The target is an archaeal acylphosphatase.

Target sequence: MKKSVRAYITGTVQGVFFREFIREKAEACGVKGYVRNLDDGRVEVWIEGNNKEVKEMLEACKEGPQHASIRRMDLLEEKYQGFKEFKVITI

Starting antibody Fv, with heavy (HC) and light (LC) chains each numbered sequentially: VH: QVQLVQSGAEVKKPGASVKVSCKAFGYTFTTYAIHWVRQAPGQGLEWVGWIVISLDFTNYAQKFQGRVTMTRDTSISTAYMELSRLRSDDTAVYYCARSPGTTWYFDIWGQGTMVTVSS VL: DIQMTQSPSSVSASVGDRVTIACRASESVNNYLNWYQQRPGKAPQLLIYAASKLQSGVPSRFSGSGSGTDFTLTINSLQPEDFATYYCQQILSEPLTFGGGTKLEIK

Predicted structure:
Amino acid sequence: MKKSVRAYITGTVQGVFFREFIREKAEACGVKGYVRNLDDGRVEVWIEGNNKEVKEMLEACKEGPQHASIRRMDLLEEKYQGFKEFKVITI
Amino acid sequence: QVQLVQSGAEVKKPGASVKVSCKAFGYTFTTYAIHWVRQAPGQGLEWVGWIVISLDFTNYAQKFQGRVTMTRDTSISTAYMELSRLRSDDTAVYYCARSPGTTWYFDIWGQGTMVTVSS
Amino acid sequence: DIQMTQSPSSVSASVGDRVTIACRASESVNNYLNWYQQRPGKAPQLLIYAASKLQSGVPSRFSGSGSGTDFTLTINSLQPEDFATYYCQQILSEPLTFGGGTKLEIK
């Protein structure tokens, strides 16, 4: 069964390297969705996949790249959206 | 109506493990997270960690990393916290509390489980 | 870790008094701050979330204010049932941390 999860990540997370790290991990885990910066300094990551894929992706987000400081992740389960790829959203 | 009911008091020796249960009633168990908070006698509150029920995704305070495991069984709407290698300063009341996924206010708490570790 | 400091550690007051309790965070937590009441022998109960928002069912004599590092819980017209310990909690950063508590005694 597919899961759809929206993660809001607080920390030192609003750089191009962070979103690219997320995209790379999403592709490795086989999940679909997107990553974008929010106006309040957080990053939003929407993650769709099976239970195993989503859990692996969430663990990657929690770890972050070597220079990121992840302070907190807020997780919201959503209805399945049907994303067909994983995108980095720049606006 | 909406409530969390915890397992009974436990007395343990140093070095043992304890597993506390927290059964949910009156709401959809899988749509919330469960946090665990402890309180030593006469002391304040200390956050232990949390589990996102639907995802089986956990995160623990660093102080407890390696000694605590949080699990759940969705078929009986029950969360668990297991703490190993107990020592006397683990003596506390252990609470479970629920929170919504995007806001971490603990609106419903279990009644608490006293865990006493004595030699 | 974000440290939360409450003052005073205890206060004695009479029914009808106005009581204020302070909570200071070691760094800004914006409005990511909750207040809990714990009556003797009971689990904590949520009073205030997002620094100033009253939880459903909480009497209007309770109010929260502040943002950033400095927060205040105010009880107007103290009632006998308000005898309890009050805790602030930051939820900005893991580990989530609580203040040391303020014990309110009614005289």
């Amino acid at each position: 069964m597919k899961k759809s999860v929206r993660a809001y990540i607080t920390g030192t997370v609003q750089g191009v390297f962070f979103r690219e790290f997320i995209r790379e991990k999403a592709e490795a885990c086989g999940v679909k969705g997107y990553v974008r910066n929010l106006d309040d300094g957080r990053v939003e990551v929407w993650i769709e996949g099976n239970n195993k894929e989503v859990k692996e992706m969430l663990e990657a987000c929690k770890e972050g790249p070597q220079h990121a400081s992840i302070r907190r992740m807020d997780l919201l389960e959503e209805k399945y959206q049907g994303f067909k790829e994983f995108k980095v959203i720049t606006i | 109506q909406v409530q969390l009911v915890q397992s009974g008091a436990e007395v343990k020796k140093p070095g043992a493990s304890v597993k506390v249960s927290c059964k949910a009633f009156g709401y959809t168990f899988t749509t919330y997270a469960i946090h665990w908070v402890r309180q030593a006698p006469g002391q304040g509150l200390e956050w232990v960690g949390w589990i996102v029920i639907s995802l089986d995704f956990t995160n623990y305070a660093q102080k407890f990393q390696g000694r605590v495991t949080m699990t759940r069984d969705t078929s009986i709407s029950t969360a668990y916290m297991e703490l190993s290698r107990l020592r006397s300063d683990d003596t506390a009341v252990y609470y479970c509390a629920r929170s919504p996924g995007t806001t971490w206010y603990f609106d419903i708490w279990g009644q608490g489980t006293m865990v006493t570790v004595s030699s | 870790d974000i440290q939360m400091t409450q003052s005073p550690s205890s206060v004695s007051a009479s029914v009808g008094d106005r009581v204020t309790i302070a909570c200071r965070a070691s760094e800004s937590v914006n409005n990511y701050l909750n207040w809990y009441q714990q009556r003797p022998g009971k689990a904590p109960q949520l009073l205030i979330y997002a620094a100033s928002k009253l939880q459903s069912g909480v009497p209007s004599r309770f109010s929260g204010s502040g943002s950033g590092t400095d927060f205040t819980l105010t009880i107007n017209s103290l009632q006998p049932e308000d005898f309890a310990t009050y805790y602030c909690q930051q939820i900005l950063s893991e580990p989530l941390t609580f203040g040391g508590g303020t014990k309110l005694e009614i005289k």

All structures and effects on binding here are a computer model's predictions, presumably reasonable but not measured.

The first variant carries LC I91V, at a CDR-L3 position whose backbone hydrogen-bonds to target R72. Predicted affinity for the target is maintained, and the starting design remains the reference, the best design so far, on which each variant is built. Valine keeps the bond, as expected of a contact made by the main chain.

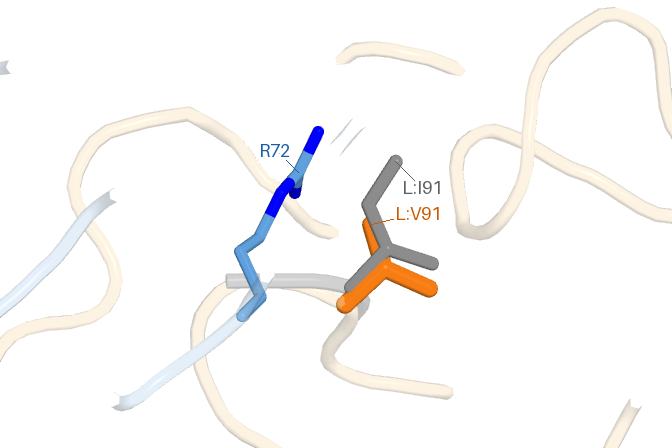
LC I91V beside target R72, with the old side chain in gray, the new one in orange and the target in blue. Each close-up shows one of several predicted models, with close polar atoms joined by dashes; some don't hold up in repeat predictions, and the text doesn't count them.

LC Y32R replaces a CDR-L1 tyrosine that only grazes target R72. This binder is predicted to be a far weaker hit than the reference. It has no reliable modelled pose, so its contacts cannot be read. Repulsion between the new positive charge and the target's arginine is a plausible cause.

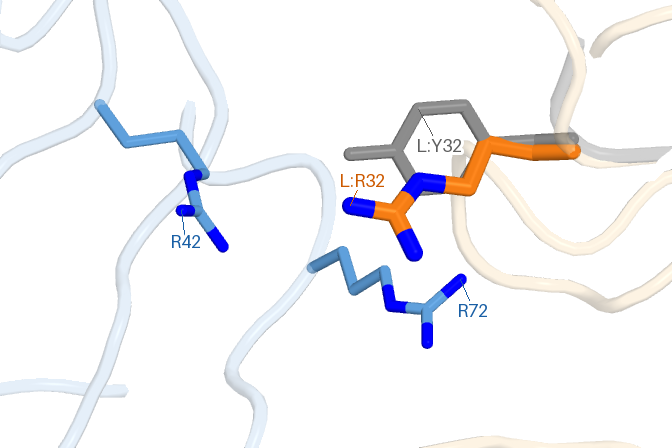
LC Y32R with target R42 and R72.

HC W104F + LC L92F changes two loops at once. The CDR-H3 tryptophan lies against target R72 and hydrogen-bonds to target D74, while the CDR-L3 leucine brushes target T10, R71 and R72. The predicted outcome is a loss of affinity. LC F92 now rests on target T10 and R71, and HC F104 still meets R72 but has no donor for D74. The missing bond may be responsible, although the two changes cannot be separated here.

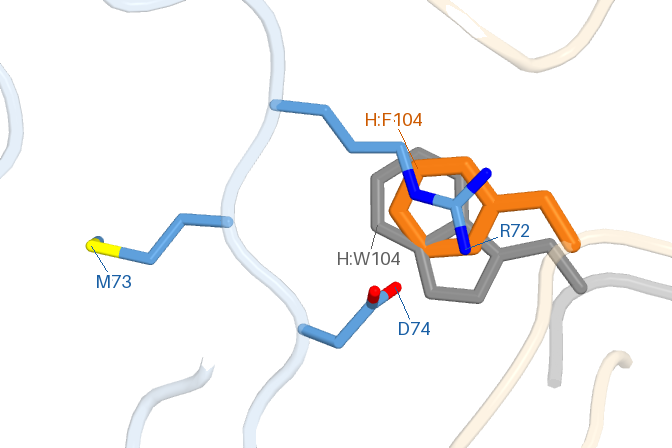
HC W104F with target R72, M73 and D74.

HC W104Y offers target R72 and D74 a different ring in place of the same tryptophan. Predicted affinity holds about level. Tyrosine stays against R72 and trades the D74 bond for one to the backbone of target M73. An aromatic side chain with a polar group therefore seems an adequate substitute.

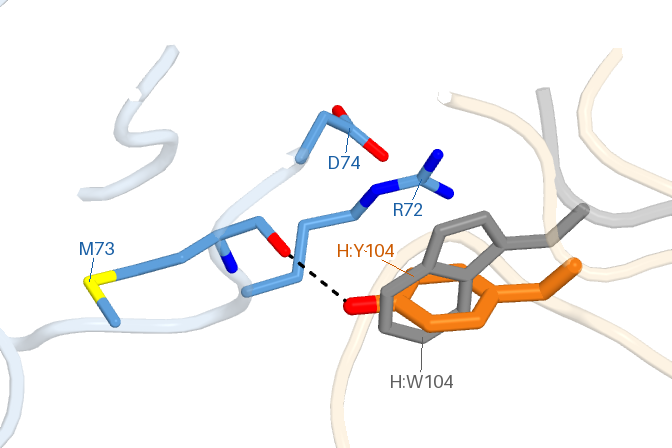
HC W104Y with target R72, M73 and D74.

HC T58S removes a methyl group from a CDR-H2 residue whose backbone hydrogen-bonds to target K62. The binder is modelled as a hit comparable to the reference. Serine preserves the bond, and the methyl group apparently contributes little.

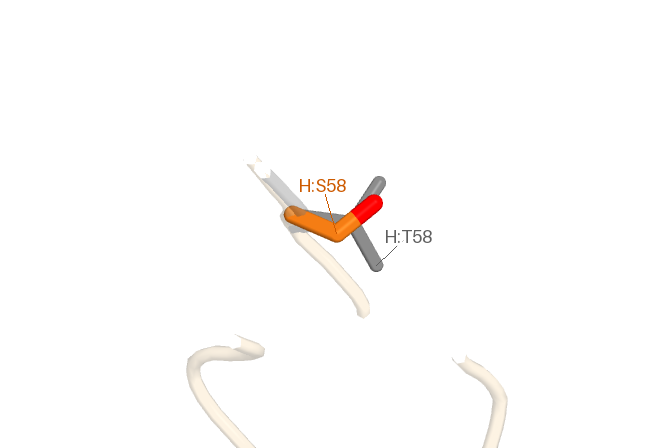
HC T58S, with no target residue close enough to be drawn.

HC F57L replaces a CDR-H2 ring that spans L58, E59 and K62 on a target helix and M73 and L75 on a target strand. The prediction is essentially no change in affinity. Leucine reaches only L58 and E59. Nearby, HC S54 loses its backbone bond to target K3, while HC L55 settles against that lysine. A smaller hydrophobic residue seems to suffice, perhaps because the loop adjusts around it.

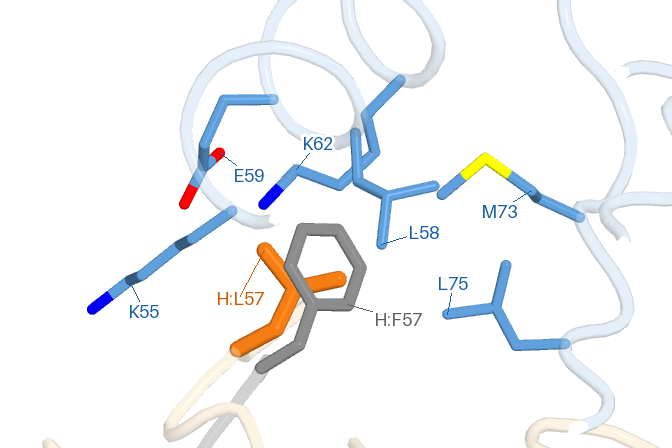
HC F57L with target K55, L58, E59, K62, M73 and L75.

LC I91T puts a small polar side chain on the residue whose backbone bonds to target R72. Predicted affinity improves, and this variant becomes the reference. Threonine makes the same backbone bond, so the contacts do not explain the gain. Since the similarly shaped valine was neutral, the hydroxyl is the likely difference, possibly suiting the surroundings of a charged arginine.

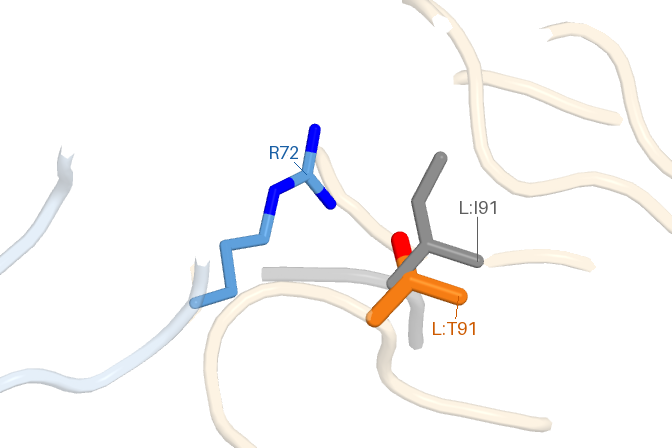
LC I91T beside target R72.

LC E94F replaces a CDR-L3 glutamate that pairs with target R71, backbone to backbone. The binder is a weaker predicted hit than the reference. Phenylalanine keeps the pairing and leans on target R72, while HC W104 gains contact with target M73 and loses its bond to D74. The added packing may not repay that rearrangement and the removal of a negative charge near two arginines.

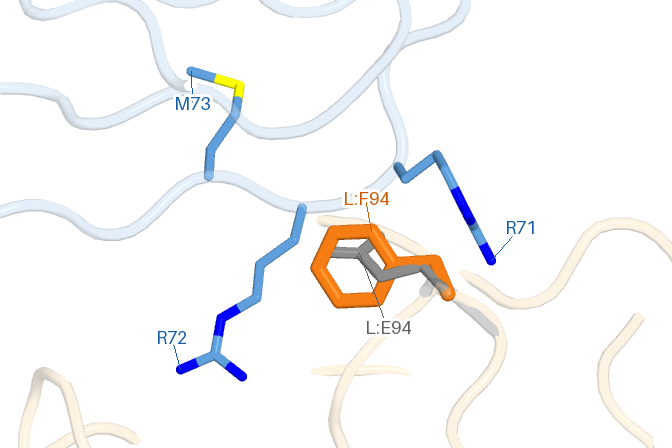
LC E94F with target R71, R72 and M73.

HC F57Y adds a hydroxyl to the ring lying across target L58, E59, K62, M73 and L75. The computed result is a loss of affinity. Tyrosine gives up contact with E59 and K62, and HC T58 loses its backbone bond to K62, although HC T102 picks up target Y8. Given that leucine was tolerated, this site probably accepts a smaller nonpolar group more readily than a longer one with a polar tip.

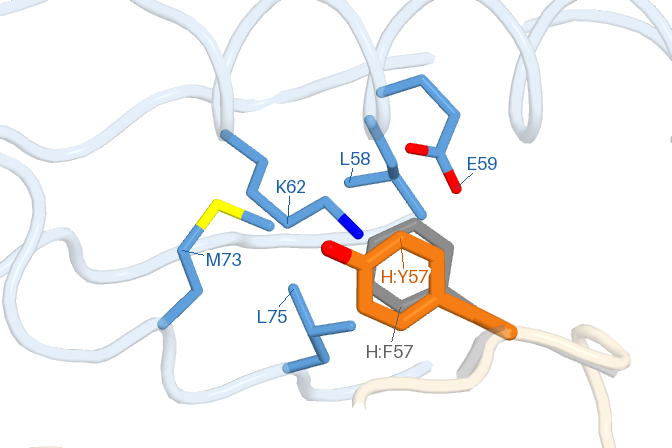
HC F57Y with target L58, E59, K62, M73 and L75.

LC Y32Q + LC S93Y alters the partners of two target arginines. In the current reference LC Y32 rests against R72, and LC S93 both touches and hydrogen-bonds to R71. Predicted affinity is maintained. Glutamine scarcely reaches R72, and the new tyrosine lies on target T10 and R71 without the serine's bond. In CDR-H3, packing on target L76 and R72 gives way to hydrogen bonds from HC T102 to the target L75 backbone and from HC T103 to R72, which LC E94 now also touches. Gains and losses appear to cancel.

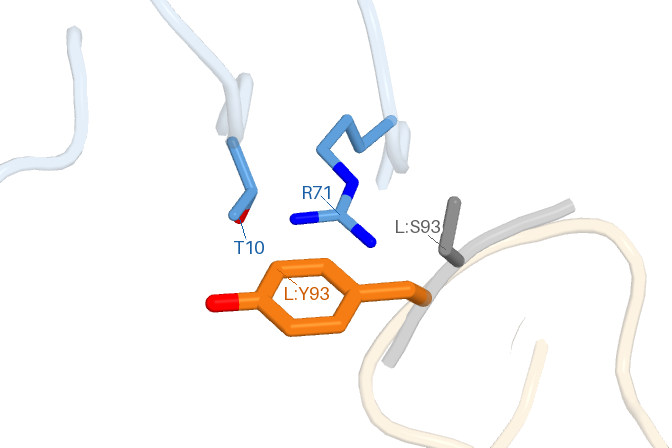
LC S93Y with target T10 and R71.

HC W104I puts an aliphatic side chain where tryptophan contacts target R72 and bonds to D74. This binder is expected to be a weaker hit than the reference. Isoleucine retains only the R72 contact. Together with the tyrosine and phenylalanine variants, this suggests that the position prefers a ring that can also form a hydrogen bond.

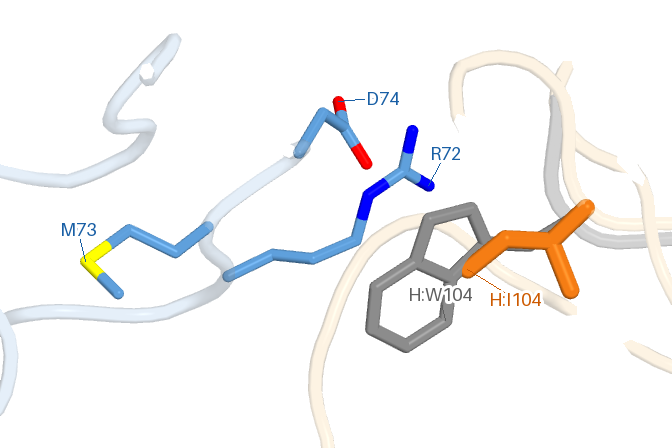
HC W104I with target R72, M73 and D74.

HC S54G removes the side chain of a CDR-H2 serine that bonds to target E77 through its hydroxyl and to target K3 through its backbone. No real change in affinity is predicted. Glycine keeps only the K3 bond. The E77 bond thus seems dispensable, perhaps because water satisfies the glutamate about as well.

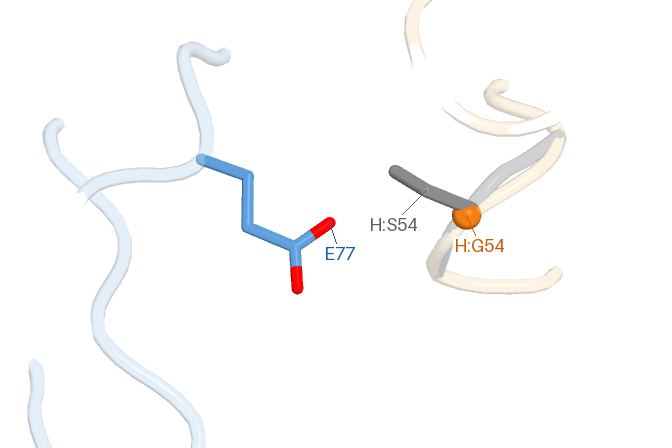
HC S54G beside target E77.

HC G101P replaces a CDR-H3 glycine that just skims target D74 and L75. Predicted affinity improves, and the change joins LC I91T in the reference. Proline sits against target L76, while HC W104 loses its bond to D74, so that bond is not always required. The gain may come from covering the leucine, from stiffening the loop so that it gives up less freedom on binding, or from both.

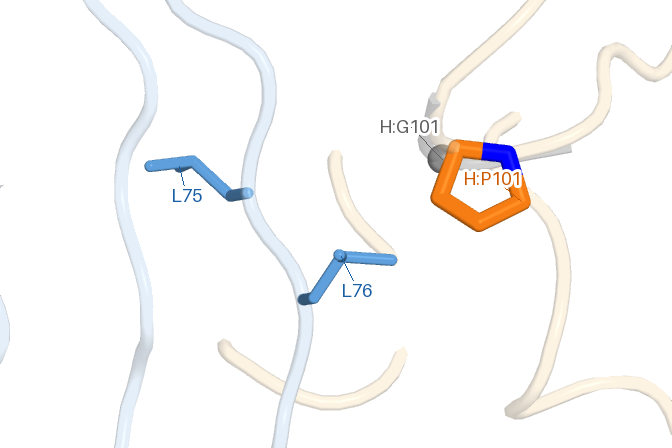
HC G101P with target L75 and L76.

LC E94F + LC L96F places two rings in CDR-L3, where the glutamate pairs with the backbone of target R71 and the leucine has no lasting target contact. The binder is a stronger predicted hit than the reference, and both changes are carried forward. LC F94 keeps the pairing and adds contact with target R72, while LC F96 still makes no steady contact.

CDR-H3 responds as well. HC P101 exchanges its contact with target L76 for a backbone pairing with L75, and HC W104 leaves target R72 and regains its bond to D74. In CDR-H2, HC N59 loses its hydrogen bond to target K62. Because LC E94F alone was unfavorable earlier, context seems to matter: LC F96 may support the loops from within, but the newly present HC P101 could also contribute.

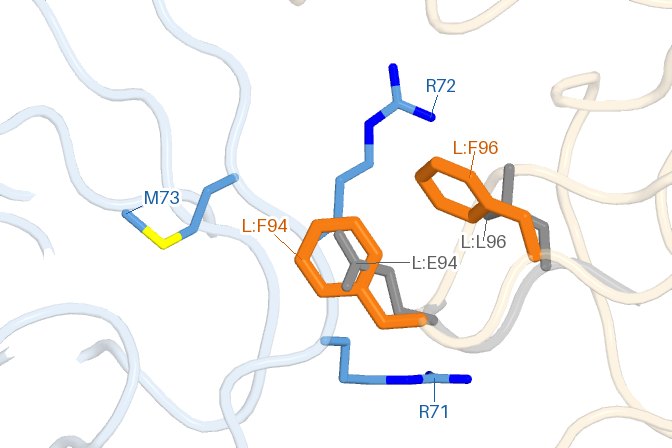
LC E94F + LC L96F with target R71, R72 and M73.

HC L55I moves the branch point of a CDR-H2 side chain nestled against target K3 and V5. Predicted affinity worsens sharply. Isoleucine leaves both residues and makes only glancing contact with target K55, L58 and L75, and HC S54 loses its backbone bond to K3. The two side chains are alike in size and hydrophobicity, so shape is the likely cause, with branching next to the backbone spoiling the fit.

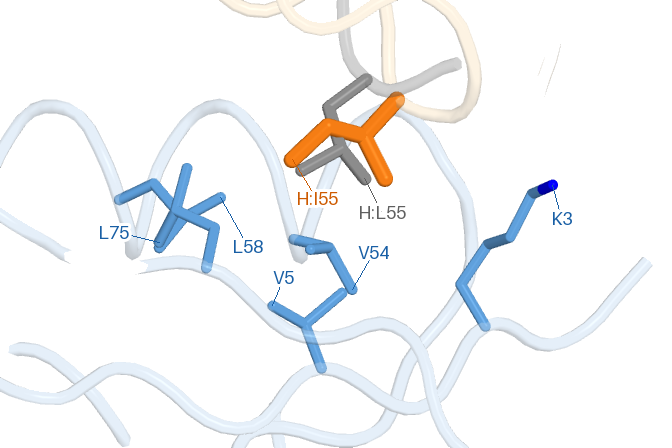
HC L55I with target K3, V5, V54, L58 and L75.

HC S54R puts a long cationic side chain in place of the serine bonded to target K3 and E77. The binder is computed to be a far weaker hit than the reference, and no dependable pose emerges. Arginine could in principle pair with E77, but it would also bring bulk and positive charge close to K3. As glycine was tolerated, the position probably needs to stay small.

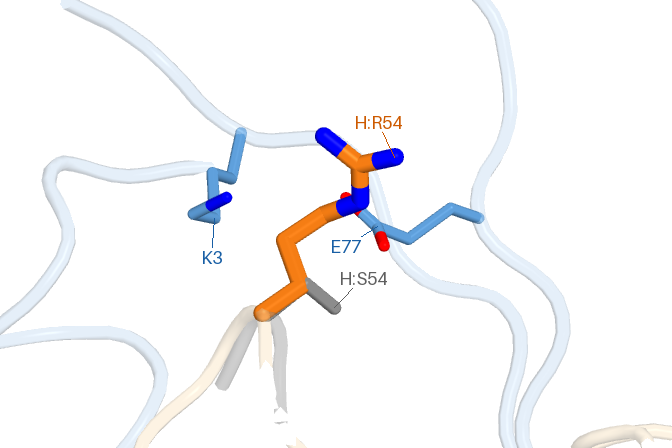
HC S54R, laid onto the earlier design's pose, with target K3 and E77.

LC F94I removes the ring that lies on target R72, at the residue paired with the backbone of target R71. The predicted outcome is no appreciable change in affinity. Isoleucine keeps the pairing but loses the R72 contact, while HC W104 returns to that arginine and HC T102 meets target D74. The ring therefore appears unnecessary in this background, possibly because nearby residues compensate.

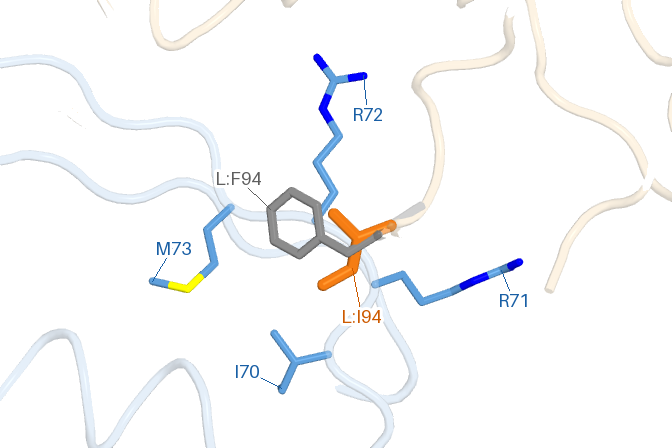
LC F94I with target I70, R71, R72 and M73.

HC N59E introduces a negative charge at a CDR-H2 asparagine that rests against target K62. Predicted affinity falls steeply. Glutamate keeps the contact and even forms a salt bridge with the lysine, so the contacts do not account for the loss. One possibility is that stripping water from the carboxylate costs more than the ion pair returns.

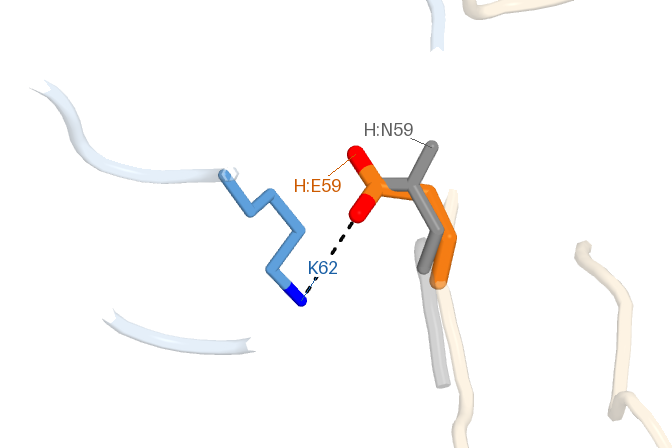
HC N59E beside target K62.

The best design overall carries HC G101P + LC I91T + LC E94F + LC L96F. It is predicted to bind far better than the starting design, with a confidently modelled interface.

Final sequence: VH: QVQLVQSGAEVKKPGASVKVSCKAFGYTFTTYAIHWVRQAPGQGLEWVGWIVISLDFTNYAQKFQGRVTMTRDTSISTAYMELSRLRSDDTAVYYCARSPPTTWYFDIWGQGTMVTVSS VL: DIQMTQSPSSVSASVGDRVTIACRASESVNNYLNWYQQRPGKAPQLLIYAASKLQSGVPSRFSGSGSGTDFTLTINSLQPEDFATYYCQQTLSFPFTFGGGTKLEIK

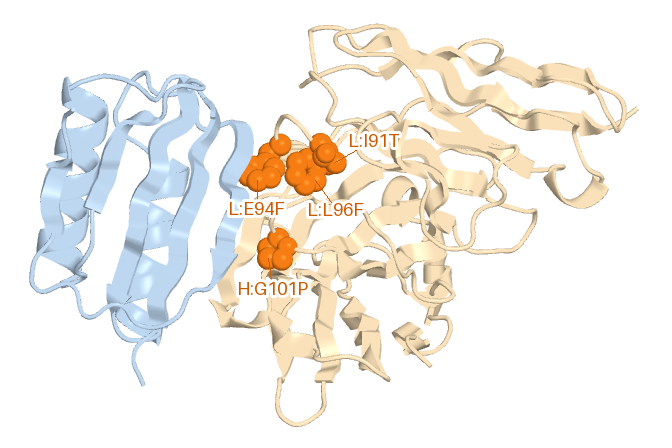
The whole final complex, with the target in pale blue, the binder in pale orange and the side chains that differ from the start as orange spheres.

The predictions favor a binder that follows the target strand from R71 to E77 with backbone hydrogen bonds and covers the adjacent helix with CDR-H2. In that loop they favor a small residue at HC 54, leucine at HC 55 against target K3 and V5, and a nonpolar phenylalanine or leucine at HC 57 over target L58. Beside target K62, threonine or serine serves at HC 58, and neutral asparagine is preferred at HC 59. Salt bridges from HC D56 to target K55 and from LC E27 to target R71 are present in both the starting and final designs, though their importance is untested.

Along the strand, the predictions favor proline at HC 101 beside target L75 and a hydrogen-bonding aromatic, tryptophan or tyrosine, at HC 104 near target M73 and D74. Around target R71 and R72, which LC S93 and LC Y32 help to cover, they favor threonine at LC 91 and a hydrophobic residue at LC 94 combined with phenylalanine at LC 96.

They disfavor most strongly arginine at LC 32 or HC 54, both near positive target residues, isoleucine at HC 55, and glutamate at HC 59 despite its salt bridge. Tyrosine at HC 57 and isoleucine at HC 104 carry smaller but clear predicted costs.